User: The target is uL18, a protein of the bacterial large ribosomal subunit. Where does the binder sit on it?

Expert: On a patch of beta strands and their adjoining loops. Every structure discussed here is a computational estimate, as is every gain or loss in binding.

User: The target sequence is: MKLNKNKNIIKLLNKKNLPILKVFRSLTNIYSQVIDDKGKVLVSSNSLKLKNVSKNDQAVYVGNDIAEKCLNKKIKQVVFDRGSFRYIGRIKTLADSARSKGLKI

The starting design, a helical minibinder of 83 residues, is: SLKKEIFNQLRALIKILRGSKKDKKKAKKLRKRIKKILKKAKRKGMSDEEIDDAIISAIFYFNPSKETVKELMKDIEKELKKL

Co-folded model of the target and the binder:
């Protein structure tokens, strides 16, 4: 517990105190939030209200949407935090879509 | 506050779902309580977005495994879409 939440390790990895783009997925949806270094949610996006959209297209939508919301708030760069999810599939698609929209990850 | 109540109920449910021996009866009771608190939040004037963000923020805070997220969101997503 101490090693996983050591403030010095987190600060070393994020020298610019950049906002953190957090993502997770369920079986049917994908979720994202961008938080500041104090844990405050700056912007969010998810697929809950999308109808008849494939899982891959949900990830594209959420990636584009979270990037647009970031850029509208002058957030140009984030640190990507995938949590316990592997950087493949819908998680990677979300990140790639956000990069294509102009967000530095 | 209602956000704090949502957070605490999700904490309890996540702890049950993380256990090596899941207590399905207790988990069912907690899911019913979460449904009630979400309805209460809407009656008390929380917007659909505020309710969604409260649930999602709690998930990110507790950082559960993908298996736990799968179990947790099965019923909660159904309720979130109804709001």
């Amino acid at each position: 517990m101490k090693l996983n939440k050591n403030k010095n390790i987190i600060k070393l990895l994020n020298k610019k105190n950049l906002p953190i783009l957090k993502v997770f997925r369920s079986l049917t949806n994908i979720y994202s939030q961008v938080i500041d270094d104090k844990g405050k949610v700056l912007v969010s996006s998810n697929s809950l209200k999308l109808k008849n959209v494939s899982k891959n297209d949900q990830a594209v939508y959420v990636g584009n949407d979270i990037a647009e919301k970031c850029l509208n708030k002058k957030i140009k760069q984030v640190v990507f935090d995938r949590g316990s999810f592997r950087y493949i599939g819908r998680i990677k698609t979300l990140a790639d879509s956000a990069r294509s929209k102009g967000l530095k990850i | 506050s209602l956000k704090k109540e949502i957070f605490n109920q999700l904490r309890a449910l996540i702890k049950i779902l993380r256990g090596s021996k899941k207590d399905k009866k207790k988990a069912k009771k907690l899911r019913k309580r979460i449904k009630k608190i979400l309805k209460k939040a809407k009656r008390k004037g929380m917007s659909d977005e505020e309710i969604d963000d409260a649930i999602i923020s709690a998930i990110f805070y507790f950082n559960p495994s993908k298996e736990t997220v799968k179990e947790l969101m099965k019923d909660i997503e159904k309720e979130l879409k109804k709001l």

That is our first baseline. Binder Met73, in helix 4, lies against target Ser26 and Tyr31. By your best estimate, does Met73Ile strengthen, weaken or preserve binding?

Expert: It weakens it greatly, by this estimate, and no reliable bound arrangement emerges. Isoleucine is shorter and branches near the backbone, so it may not reach where flexible methionine does.

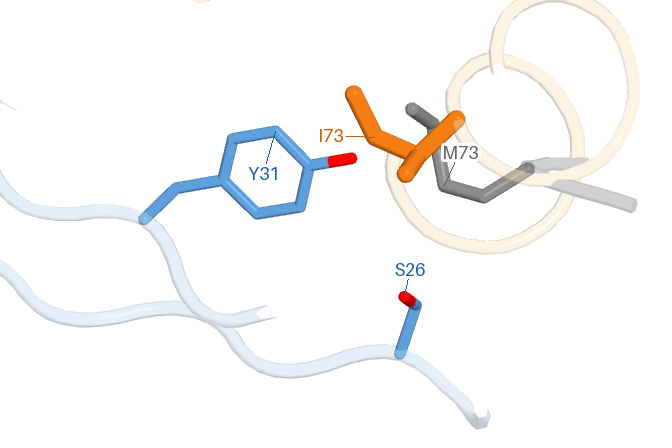
Met73Ile beside target Ser26 and Tyr31, with the old side chain gray, the new one orange and target residues blue. In every panel, a dashed line is a polar contact in that particular model; the discussion ignores those that don't recur across predictions.

User: Binder Ser57, in helix 3, hydrogen-bonds to target Gln33. Does the Ser57Val mutant bind more tightly than the baseline?

Expert: No, it is predicted to bind far less tightly, and its placement is uncertain. Valine gives up the hydroxyl and perhaps is too short to find other partners.

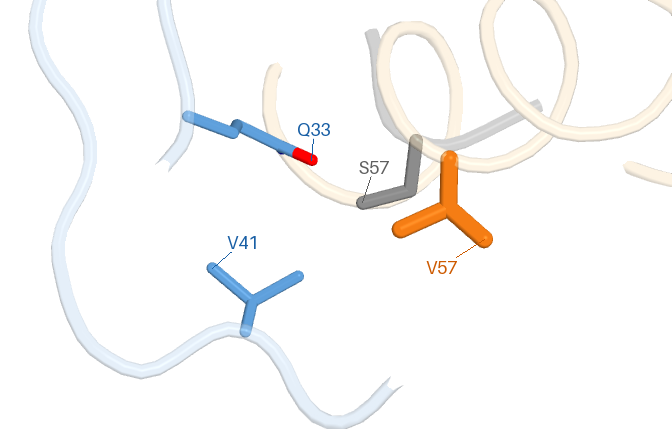
Ser57Val overlaid on the baseline pose, with target Gln33 and Val41.

User: Binder Lys66 rests on target Phe85 and makes a backbone hydrogen bond to Ser84. Binder Glu77 hydrogen-bonds to target Ser26, Thr28, Asn29 and Tyr31, while binder Lys81 grazes Asn29 and Leu48. With Lys66Arg, Glu77Gln and Lys81Asp, is binding tightened or loosened?

Expert: Greatly loosened, by the look of the prediction, which settles on no pose. Removing Glu77's charge could weaken its hydrogen bonds, but the replacements can't be separated.

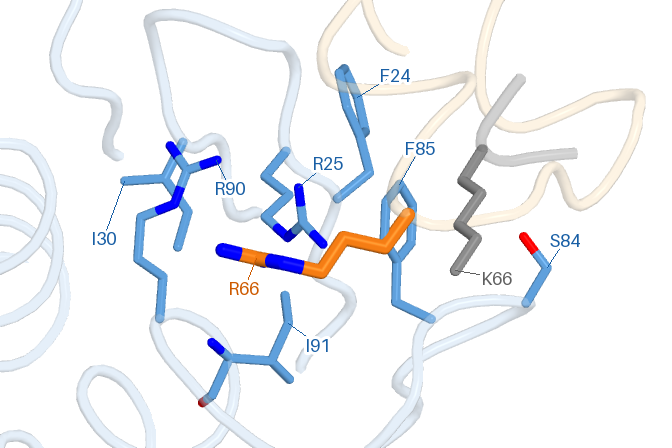
Lys66Arg overlaid on the baseline pose, with target Arg25, Ser84 and Phe85.

User: Binder Asp53 hydrogen-bonds to target Ser44, and the binder's loop residue Pro64 brushes target Ser84, next to Lys66's contacts. After Asp53Ser, Pro64Leu and Lys66His, how well does it bind?

Expert: Less well than before, the prediction suggests, with no dependable placement. Serine may fall short of target Ser44, or the loop may loosen without proline.

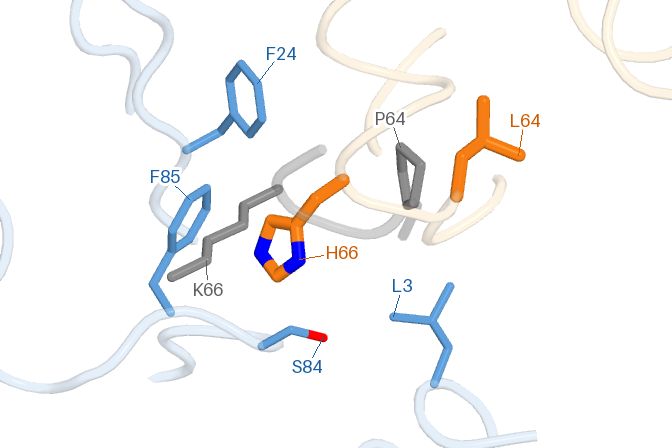
Lys66His and Pro64Leu near target Phe24, Ser84 and Phe85.

User: Binder Leu80 touches target Leu48, Ser57 bonds to target Gln33, and Pro64 skims target Ser84. Together, Ser57Arg, Pro64Ala and Leu80Tyr would impair recognition. True?

Expert: True, recognition is predicted to suffer badly. Without a trustworthy pose, I can't tell whether the larger side chains or the missing proline are responsible.

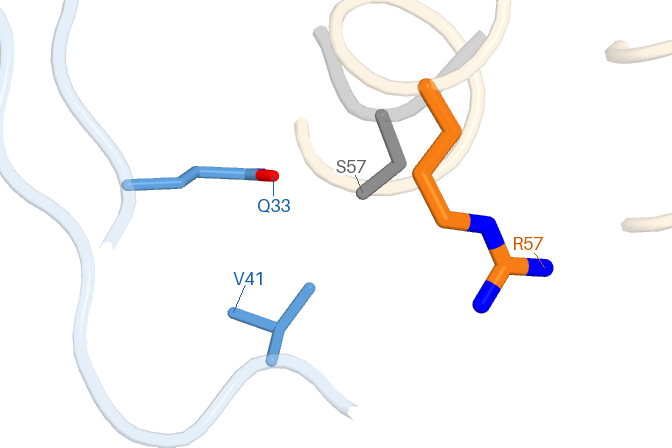
Ser57Arg overlaid on the baseline pose, with target Gln33 and Val41.

User: Binder Arg18, in helix 1, has no lasting target contact. Ser57 still meets target Gln33, and Lys66 target Ser84 and Phe85. Is the Arg18Ser, Ser57Tyr, Lys66Arg mutant worse at binding than the baseline?

Expert: No, it's predicted to be better, and becomes the baseline. Tyr57 reaches target Ile35 and Val41, Arg66 lies along target Ser84 and Phe85, and Ser18 makes no regular contact. A ring covering that hydrophobic patch is a plausible cause, though nothing here isolates it.

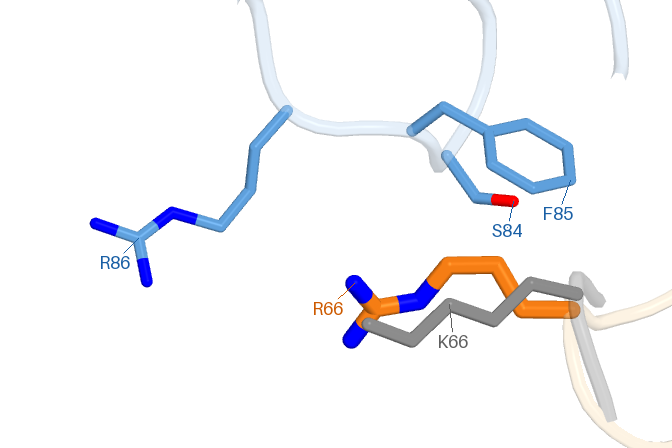
Lys66Arg beside target Ser84, Phe85 and Arg86.

User: Binder Val69 sits against target Phe24, and Met73 against target Ser26 and Tyr31. What is your estimate for Val69Ile with Met73Lys?

Expert: Binding weakens sharply, by this estimate, and the complex is poorly defined. Lysine may put a charge where a nonpolar chain fits, and isoleucine may crowd target Phe24.

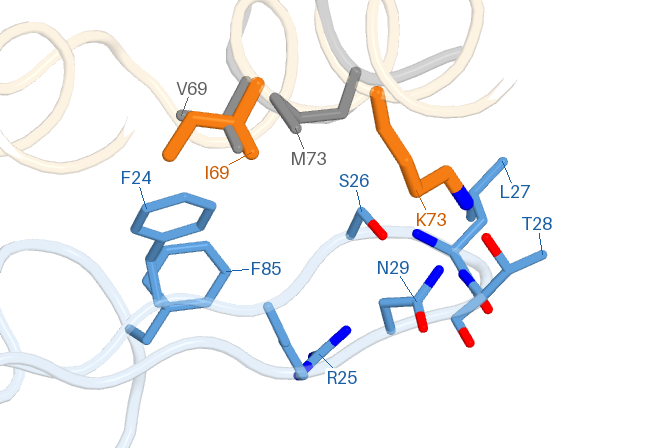
Met73Lys and Val69Ile overlaid on the baseline pose, with target Phe24, Ser26 and Leu27.

User: Binder Ile56 nestles among target Phe24, Tyr31, Gln33 and Asn46. Does Ile56Ala bind more tightly?

Expert: No, far less tightly in the prediction, with no convincing pose. Alanine probably leaves a hole between the target's aromatic rings.

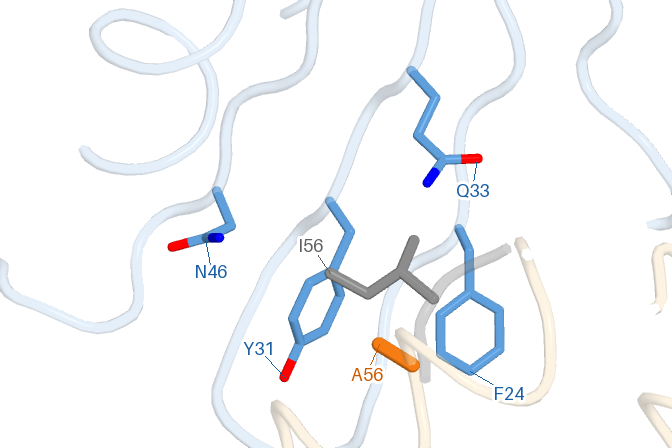
Ile56Ala with target Phe24, Tyr31, Gln33 and Asn46.

User: Binder Asp48 forms a salt bridge with target Lys49. Binder Asp53 bonds to target Ser44 and has a backbone hydrogen bond with Gln33. Do Asp48Ile and Asp53Leu tighten or loosen binding?

Expert: They are predicted to loosen it severely, leaving the binder's position unresolved. Hydrophobic side chains can supply neither the salt bridge nor the bond to target Ser44, and either loss could matter.

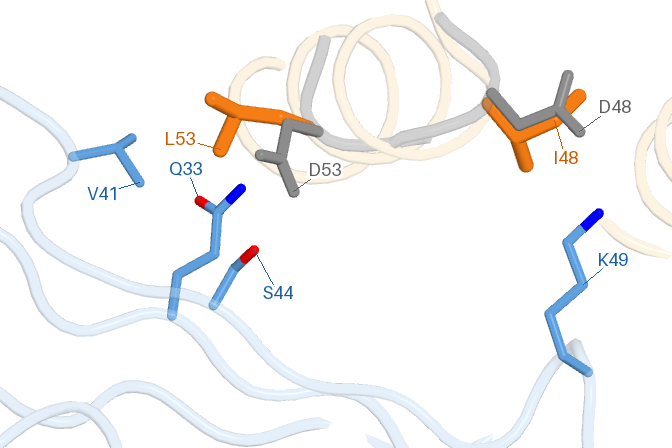
Asp53Leu and Asp48Ile overlaid on the baseline pose, with target Gln33, Ser44 and Lys49.

User: Binder Asp52 touches target Leu48. Binder Phe60 spans target Lys22, Val23, Phe24, Ser32 and Gln33, and Glu77 bonds around the target's Asn29 loop. How well does it bind after Asp52Ala, Phe60Tyr and Glu77Asn?

Expert: Probably much less well, as no credible complex is predicted. Tyrosine's hydroxyl may not fit, or asparagine may be too short for the loop; the blame can't be assigned.

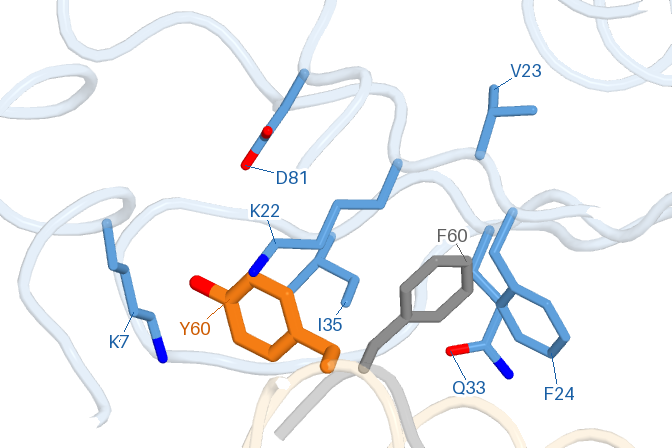
Phe60Tyr overlaid on the baseline pose, with target Lys22, Val23, Phe24 and Gln33.

User: Binder Asp52 lies against target Leu48, and binder Lys70 against target Leu27. Asp52Met with Lys70Phe would impair recognition. True?

Expert: Not true; predicted recognition improves greatly, and this mutant becomes the baseline. Met52 meets target Tyr31 and Leu48, while Phe70 covers target Leu27. The binder shifts, bringing its Glu49 against target Lys49 and giving up some packing by its Ile56, Ile59 and Phe60. Both replacements put a hydrophobic group in place of a charge beside a leucine, which likely helps, though their shares are unknown.

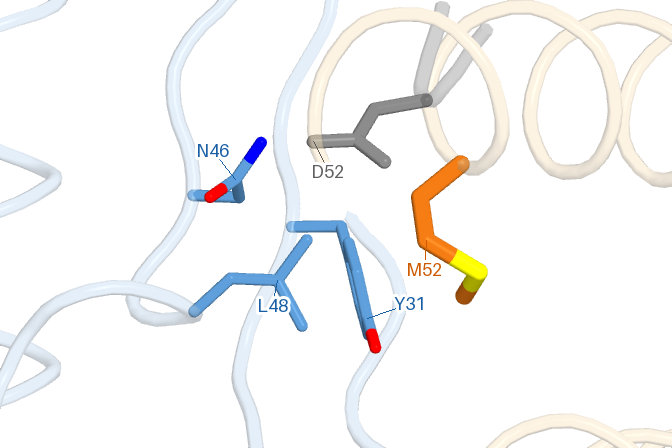
Asp52Met with target Tyr31, Asn46 and Leu48.

User: Binder Glu77 hydrogen-bonds to target Ser26, Thr28, Asn29 and Tyr31. Is Glu77Arg worse at binding than the baseline?

Expert: Yes, far worse by prediction, with no reliable pose. Those target side chains can all donate hydrogen bonds, which a carboxylate accepts and arginine cannot. That also fits the losses in mutants carrying glutamine or asparagine here.

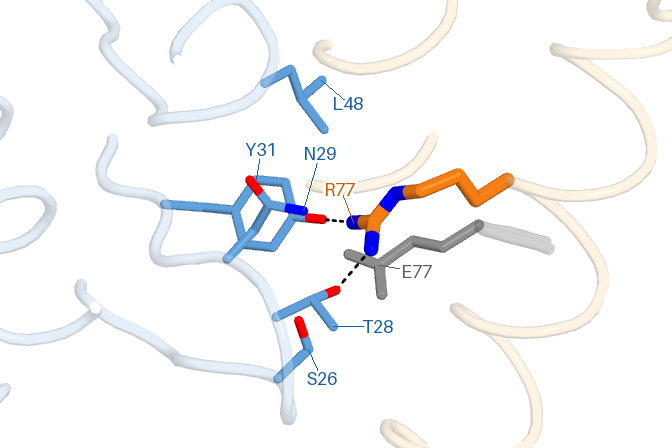
Glu77Arg with target Ser26, Thr28, Asn29 and Tyr31.

User: Binder Arg66 now hydrogen-bonds to the backbone of target Ser84. Does Arg66Lys strengthen, weaken or preserve binding?

Expert: It strengthens it, by this estimate, and is carried forward. Lys66 leans on target Phe85, although it nears the like charge of target Arg25. The binder shifts: its Tyr57 gains a backbone hydrogen bond with target Gln33 and contact with Ile35, and its Ile59 regains target Phe24, while its Glu49 leaves target Lys49 and its Met52 leaves Tyr31. Slimmer lysine may seat better, suggesting the earlier gain with Lys66Arg came from the accompanying replacements.

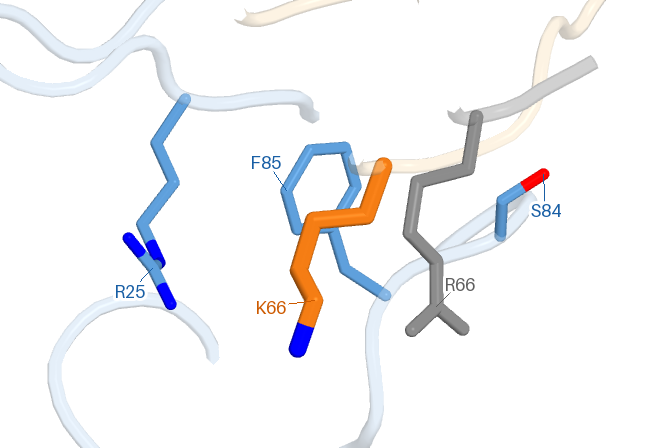
Arg66Lys with target Arg25, Ser84 and Phe85.

User: Binder Leu80 rests on target Leu48. Does Leu80Gln bind more tightly than the baseline?

Expert: No, less tightly, as modelled. Gln80 hardly reaches target Leu48, and binder Lys81 and Glu77 lose packing against target Leu48 and Tyr31, respectively. A polar amide seems a poorer partner for leucine.

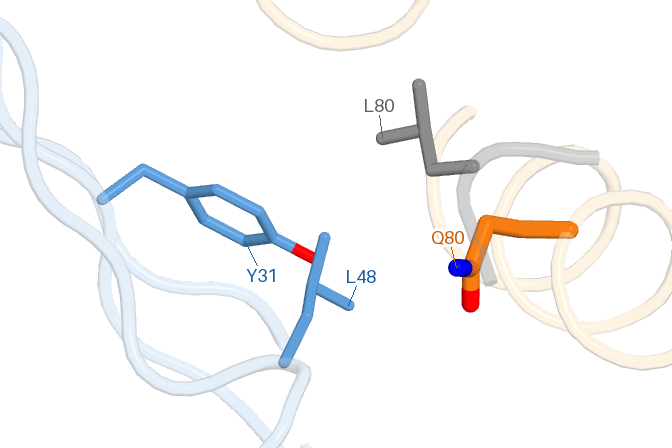
Leu80Gln with target Tyr31 and Leu48.

User: Binder Lys29 has no regular target contact. Tyr57 meets target Gln33, Ile35, Gly39 and Val41, and Lys66 sits by target Phe85 and Arg25. With Lys29Arg, Tyr57Ser and Lys66Arg, is binding tightened or loosened?

Expert: Loosened, by the look of the model. The binder shifts, with Ser57 only brushing target Gln33 and Val41, Arg66 grazing target Ser84, and Arg29 still making no lasting contact. Losing the ring and restoring arginine at 66 may both cost something.

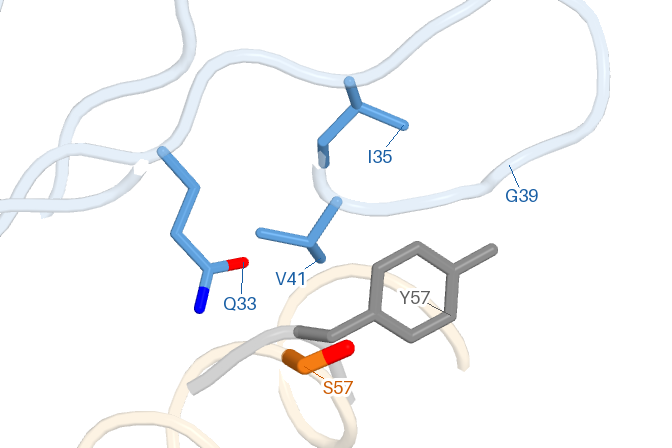
Tyr57Ser with target Gln33, Ile35, Gly39 and Val41.

User: Binder Tyr61 only skims target Leu3 and Lys7. After Tyr61Lys, how well does it bind?

Expert: Less well than before, the prediction suggests. Lys61 keeps no stable contact, and the binder moves, its Tyr57 losing target Ile35 and the Gln33 bond. Repulsion from the target's lysine-rich N-terminus is possible, but the contacts don't establish it.

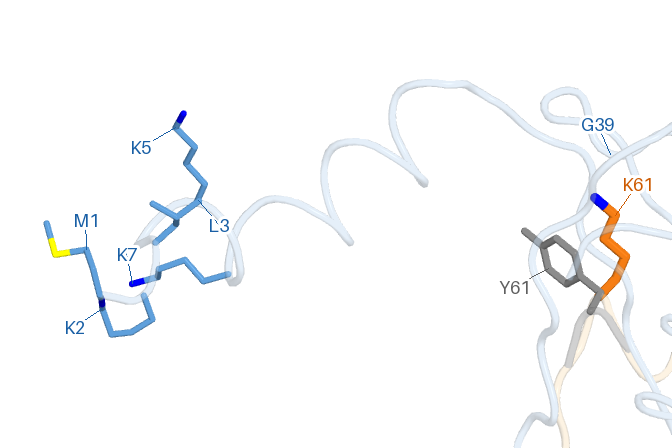
Tyr61Lys near target Lys2, Leu3, Lys5 and Lys7.

User: Binder Tyr57 covers target Ile35, Gly39 and Val41, and Leu80 touches target Leu48. Tyr57Ser with Leu80Ile would impair recognition. True?

Expert: True, and the predicted impairment is large. Ser57 merely grazes target Gln33, while Ile80 and binder Lys81 both leave target Leu48. Hydrophobic contact disappears at opposite edges of the site, and the losses may add up.

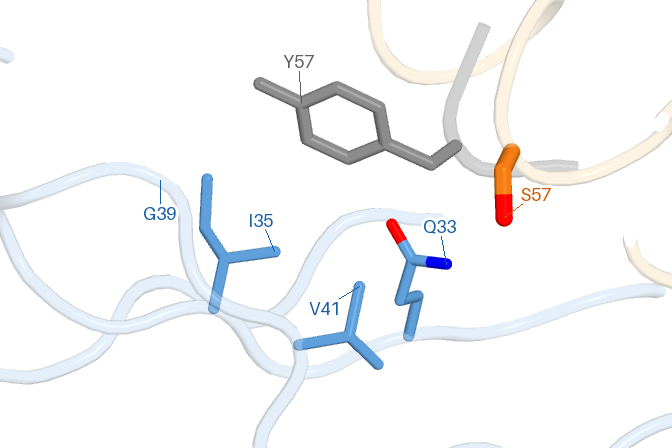
Tyr57Ser beside target Gln33, Ile35, Gly39 and Val41.

User: Binder Lys3, in helix 1, makes no lasting contact with the target. Is Lys3Arg worse at binding than the baseline?

Expert: Yes, it's predicted to be worse. Arg3 also stays clear, yet binder Tyr57 loses its backbone bond with target Gln33. Nothing in the local contacts explains this.

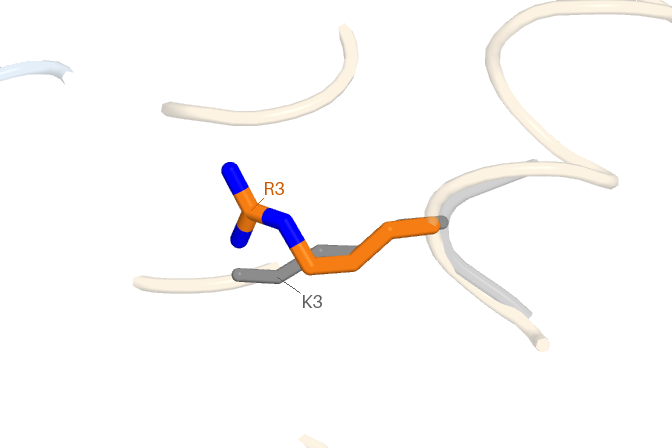
Lys3Arg, with no target residue near enough to be drawn.

User: Binder Asp53 bonds to target Gln33 and Ser44, and Met73 lies against target Ser26 and Tyr31. Do Asp53Glu and Met73Ile strengthen, weaken or preserve binding?

Expert: They weaken it, by this estimate. Glu53 keeps both bonds, but Ile73 trades methionine's partners for target Phe24, and in the shifted pose binder Tyr57 and Ile59 lose contacts. Met73Ile is the likelier cause, since it also lowered predicted binding alone.

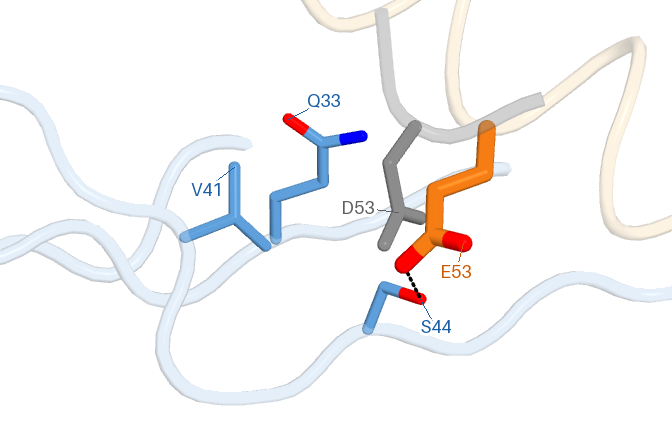
Asp53Glu with target Gln33, Val41 and Ser44.

User: Which design comes out best overall?

Expert: The baseline reached with Arg66Lys. It differs from the start by Arg18Ser, Asp52Met, Ser57Tyr and Lys70Phe, and is predicted to bind far better, with a confidently modelled interface.

Its sequence is: SLKKEIFNQLRALIKILSGSKKDKKKAKKLRKRIKKILKKAKRKGMSDEEIMDAIIYAIFYFNPSKETVFELMKDIEKELKKL

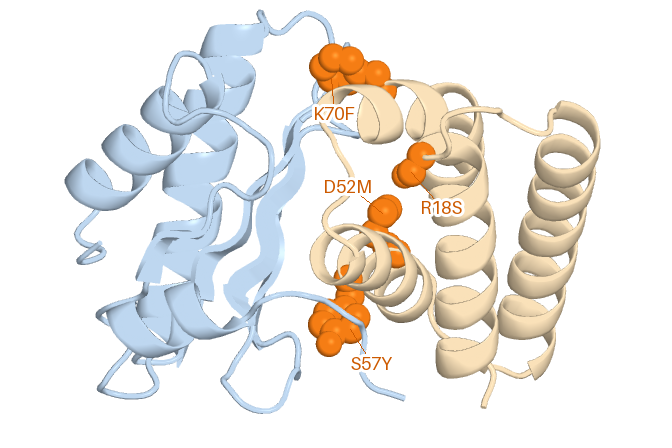
The final complex, with the target pale blue, the binder pale orange and side chains that differ from the start as orange spheres.

User: So what does this target want from a binder?

Expert: The predictions favor a hydrophobic centre on helices 3 and 4, with binder Ile56, Ile59, Phe60, Val69 and Met73 covering the area around target Phe24 and Tyr31. Around it, they favor binder Tyr57 over target Ile35 and Val41, Phe70 over target Leu27 and Phe85, and Met52 and Leu80 against target Leu48, though the gains at 52, 57 and 70 all came in combinations.

They also favor acidic anchors, binder Glu77 at the target's Asn29 loop and Asp53 at target Ser44, along with lysine over arginine at binder position 66.

They argue against shrinking binder Ile56, placing isoleucine at 73 or valine at 57, making 80 polar, or putting a positive charge at 61 or 77.